Client: The target is an HTH luxR-type domain-containing protein from Alphaproteobacteria.

Target sequence: MAINQLIPNFDTEMQILNELSPTGWIIGFNLTVYKGAEHLQTTYPESWRTIYETKNYFFGDPIALWSMTRTGAVRWSEVKFPDLLGVLKQARHFKLNYGMALARKLNKKRSFLTLSRSDREFTDAEIMMVDAKFKIWTELVLHEADLTDGELEVLRALRDGYGQADIAEHLSIAESTVKQRAISATKKLGSNNRTQAVATAITRKLI

Starting minibinder: SPEVDKIEKEFLKKVKDKVKGYKGSEKALIMLLELLVEILDAESEKEADLKVVVYYKLLKNFKKEDKEEEEAAQ

All structures and binding changes here are computed predictions, not measurements.

Do I39Y, L40V and L59Y together make a better or a worse binder? I39 grazes target L65, M68 and T69; L40 contacts target T32, M68 and R110; L59 rests on target F59 and L84.

Consultant: A far worse one, by prediction, so the start remains our reference. No reliable pose emerges, leaving the cause unclear.

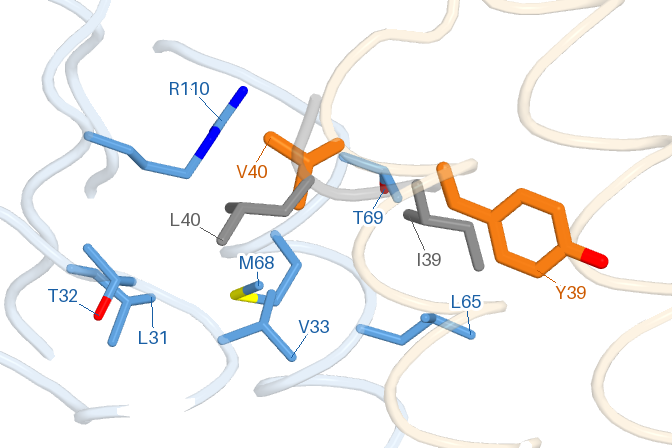
L40V and I39Y near target T32, M68, T69 and R110, with old side chains gray, new ones orange and target residues blue. Throughout, dashed lines are the polar contacts of just the one model drawn; the text goes by what most predictions agree on, which may be fewer bonds.

Client: Do L29M, L33M and L59I damage binding? All three leucines touch target F59, with L33 also reaching target V33 and Y34, and L59 target L84.

Consultant: They don't; predicted binding improves, and this becomes the reference. Both methionines keep the leucines' partners, while I59 only brushes target F59, L84 and L85. Binder E34 now packs against target Y34 and hydrogen-bonds to it. Flexible methionines may settle more easily against these aromatic rings, but no single mutation can take the credit.

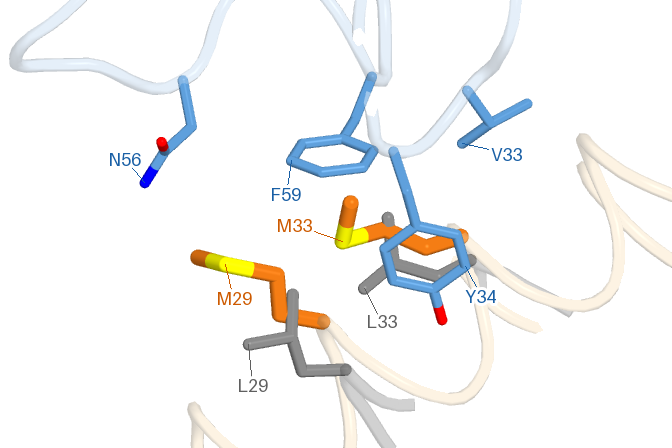
L33M and L29M beside target V33, Y34, N56 and F59.

Client: What does I59L do to the strength of the complex, given that light touch on target F59, L84 and L85?

Consultant: It strengthens the modelled complex, and this mutant becomes the reference. The restored leucine nestles against target F59, G60, L84 and L85. Leucine branches farther from the backbone than isoleucine, which probably suits both this patch and the binder's third helix.

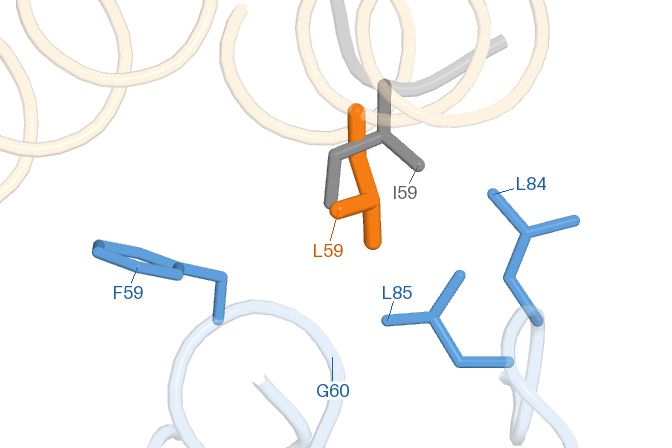
I59L among target F59, G60, L84 and L85.

Client: Would V52L be a stronger or a weaker candidate? This third-helix valine sits against target L65 and F81.

Consultant: Neither; it is predicted to be equivalent, so the reference stays. Leucine keeps target F81 and trades L65 for T69. Binder Y55 picks up target L65, but binder L36 loses target F58, and binder Y56 its hydrogen bond to target P82. Gains and losses may cancel.

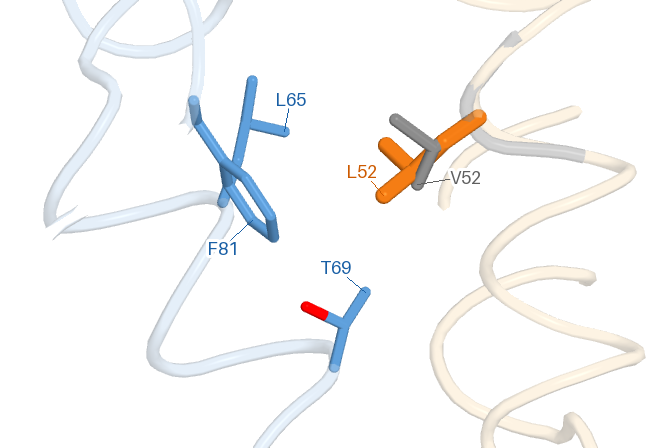
V52L with target L65, T69 and F81.

Client: Is E34R worse at binding than the reference? This second-helix glutamate lies against target Y34 and hydrogen-bonds to it.

Consultant: Yes, it is predicted to be far worse. Arginine hardly reaches target Y34, and binder L59 loses target G60, although binder F11 gains contact with that tyrosine. The lost hydrogen bond, extra length or reversed charge could each contribute.

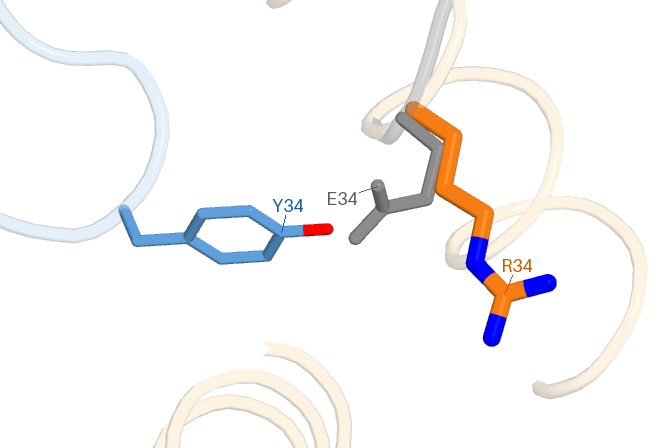
E34R next to target Y34.

Client: Could you assess whether M29L makes a better or a worse binder? The methionine leans on target F59 from the second helix.

Consultant: Neither; predicted binding stays comparable, and M29 is kept. Leucine also contacts target F59, though binder L36 loses target F58 and binder L59 loses target F59. Either hydrophobic side chain seems adequate here.

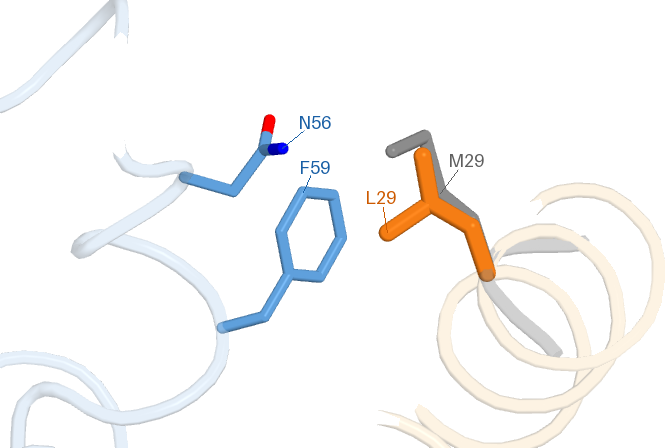
M29L near target N56 and F59.

Client: Does L40W damage binding? In the reference, this second-helix leucine sits among target L31, T32, M68 and R110.

Consultant: It does; predicted binding suffers greatly. Tryptophan keeps those partners and adds target V33, but binder M33 and L36 both lose that valine, and binder E34 loses its packing against target Y34. The bulky ring probably displaces its neighbours.

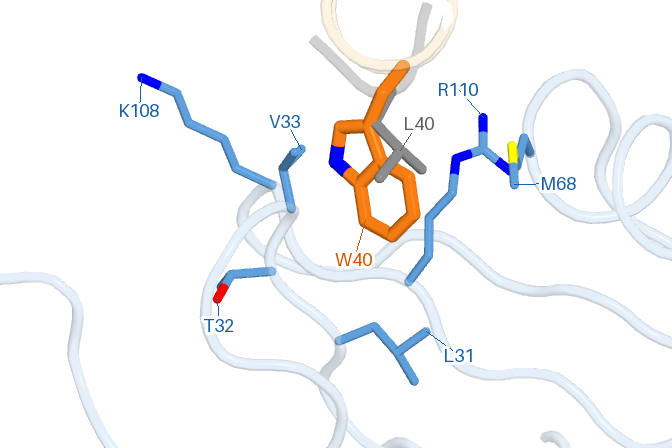
L40W amid target L31, T32, V33, M68 and R110.

Client: What do L32Y, L40P and Y56Q do to the strength of the complex? L32 touches target F59, and L40 fills the site just described. Y56 contacts target L65, P82 and L84, hydrogen-bonding to the P82 backbone.

Consultant: They weaken it sharply in the prediction. Y32 retains target F59, P40 keeps only target M68, and Q56 keeps its neighbours without the hydrogen bond. Other losses include binder A42's backbone hydrogen bond to target K105. Proline may distort the end of the second helix, though its effect isn't isolated.

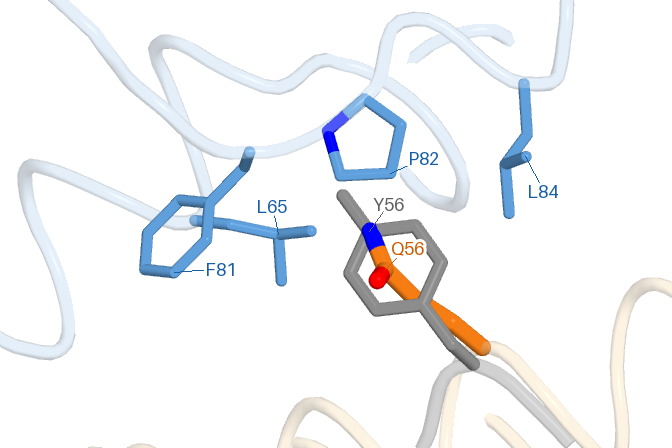
Y56Q beside target L65, F81, P82 and L84.

Client: Would E34M, replacing the glutamate that hydrogen-bonds to target Y34, be a stronger or a weaker candidate?

Consultant: Neither; it seems equivalent in the model, and E34 stays. Methionine only skims target Y34, so the hydrogen bond appears dispensable. Arginine's penalty therefore more likely reflects its charge or bulk.

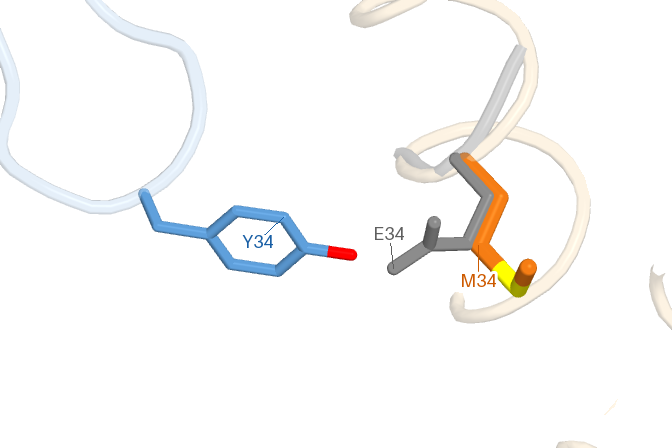
E34M alongside target Y34.

Client: Is M33L worse at binding than the reference? This second-helix methionine spans target V33, Y34 and F59.

Consultant: No, it is computed to be equivalent, and M33 remains. Leucine meets the same residues, while binder L36 loses target F59. Either methionine can apparently revert alone at little cost.

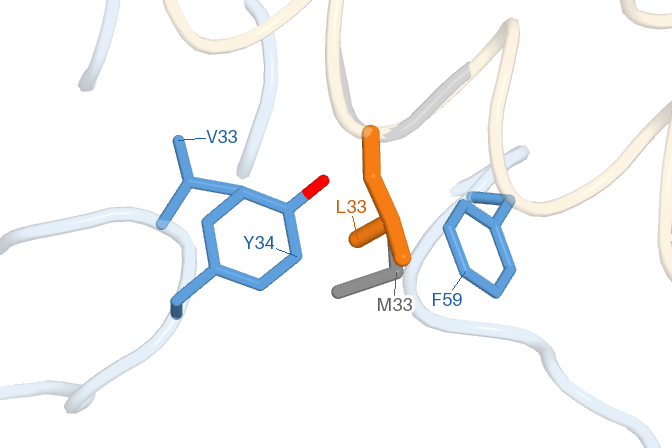
M33L against target V33, Y34 and F59.

Client: Does V37A make a better or a worse binder? The valine, a helical turn farther along, touches target V33 and Y34.

Consultant: Neither; expected binding is comparable, and the reference is unchanged. Alanine keeps target V33 and gives up Y34, suggesting that this contact with the ring adds little.

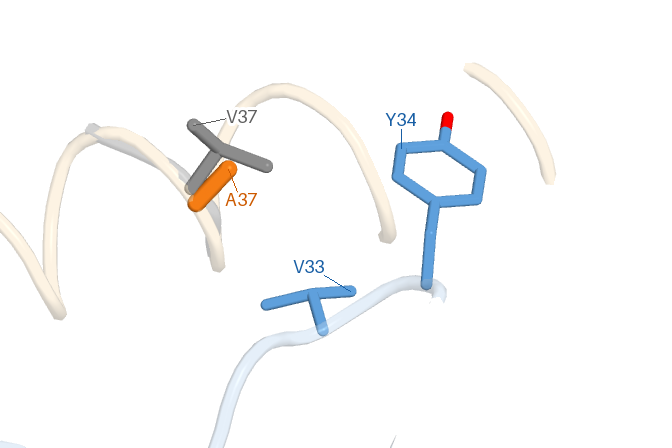
V37A near target V33 and Y34.

Client: Assess whether E34M, I39E and Y55M damage binding. E34 bonds to target Y34, I39 grazes target M68 and T69, and Y55 lies against target F59 while hydrogen-bonding to its backbone.

Consultant: They do; predicted binding suffers badly, and there is no dependable pose to inspect. E34M is tolerated alone, so suspicion falls on a new charge near target M68, the loss of the binder's tyrosine, or the combination.

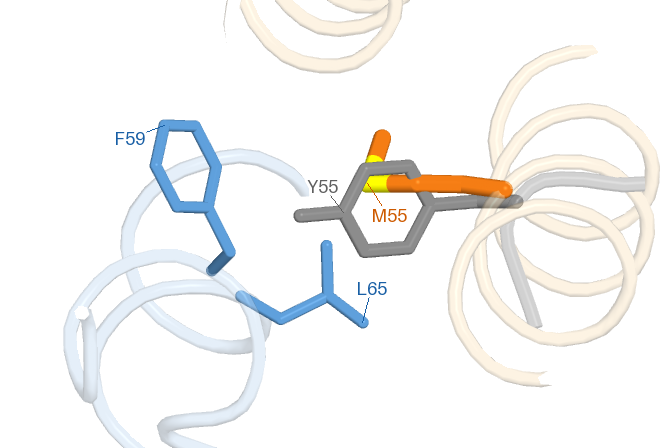
Y55M near target F59 and L65, with the mutant laid onto the reference's pose.

Client: What does F62Y do to the strength of the complex? This third-helix phenylalanine rests on target N56.

Consultant: Nothing notable is predicted, so F62 stays. Tyrosine exchanges packing for a hydrogen bond to target N56, which may merely repay the cost of taking those polar groups away from water.

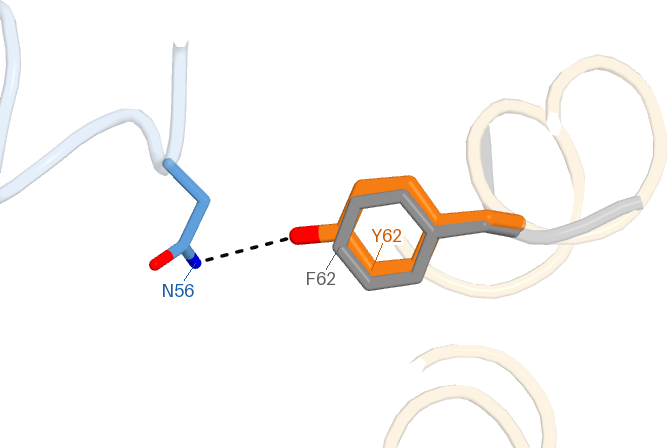
F62Y beside target N56.

Client: Would a mutant with L40S, Y55V and Y56I be stronger or weaker? L40 contacts target L31, T32, M68 and R110. Y55 and Y56 pack against target F59 and P82 respectively, bonding to their backbones.

Consultant: Far weaker, the model suggests. Serine swaps the leucine's packing for a backbone hydrogen bond to target K105, which binder A42 loses. V55 scarcely meets target F59 and L65, I56 retains target P82 and L84, and both tyrosine hydrogen bonds vanish. The smaller side chains probably leave gaps, though their individual shares are unknown.

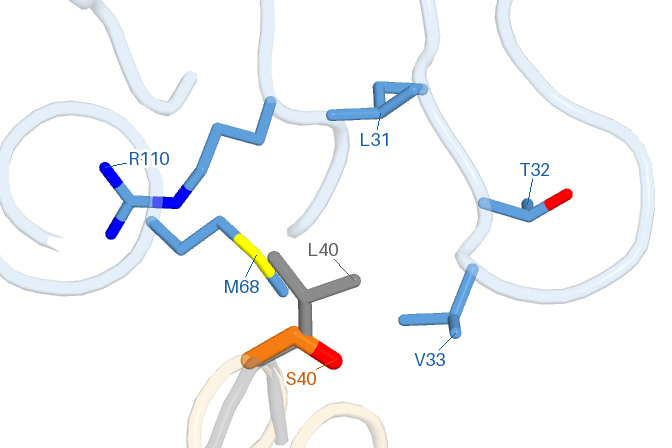
L40S among target L31, T32, V33, M68 and R110.

Client: Is M33R worse at binding than the reference? It replaces the methionine on target V33, Y34 and F59.

Consultant: No, predicted binding is equivalent, and the reference holds. Arginine keeps those partners, perhaps through its hydrocarbon stem, although binder E34, L36 and L40 each shed some packing.

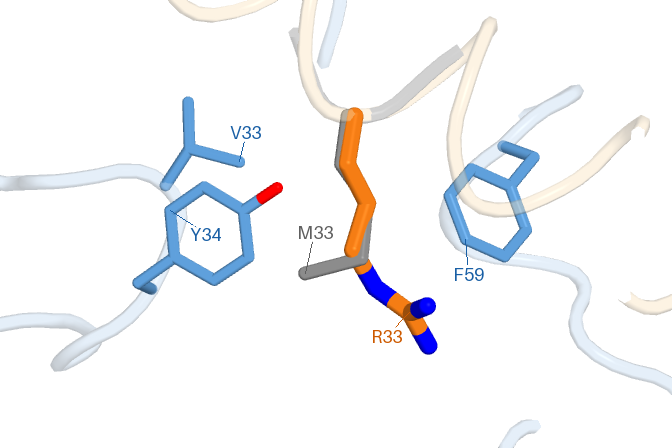
M33R with target V33, Y34 and F59.

Client: Which design is best overall?

Consultant: The one carrying L29M and L33M, with L59 restored. It has a confidently modelled interface and is predicted to bind far better than the start.

Its sequence: SPEVDKIEKEFLKKVKDKVKGYKGSEKAMIMLMELLVEILDAESEKEADLKVVVYYKLLKNFKKEDKEEEEAAQ

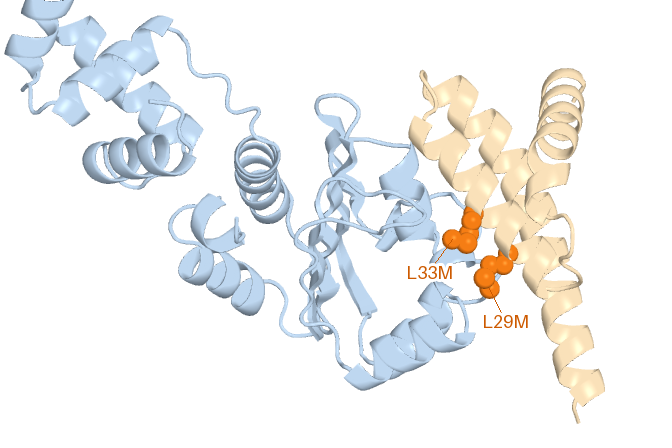
The whole final complex, with the target pale blue, the binder pale orange and the L29M and L33M side chains as orange spheres.

Client: What does this target want from a binder?

Consultant: The predictions favor a largely hydrophobic second helix, with binder positions 29, 32, 33 and 36 covering target F59 and its surroundings. Methionines at 29 and 33 together beat two leucines, yet either alone suffices, and 33 also accepts arginine. Leucine is favored at 40, beside target M68, and over isoleucine at 59.

On the third helix, the favored design keeps Y55 and Y56 for packing and hydrogen bonds to the target backbone, although they are replaced only alongside other mutations. Binder E45 and D49 form salt bridges with target R70, whose importance is untested.

The predictions tolerate E34M, V37A, V52L and F62Y individually. They disfavor arginine at 34, tryptophan at 40, and combinations that strip away L40 or those two tyrosines.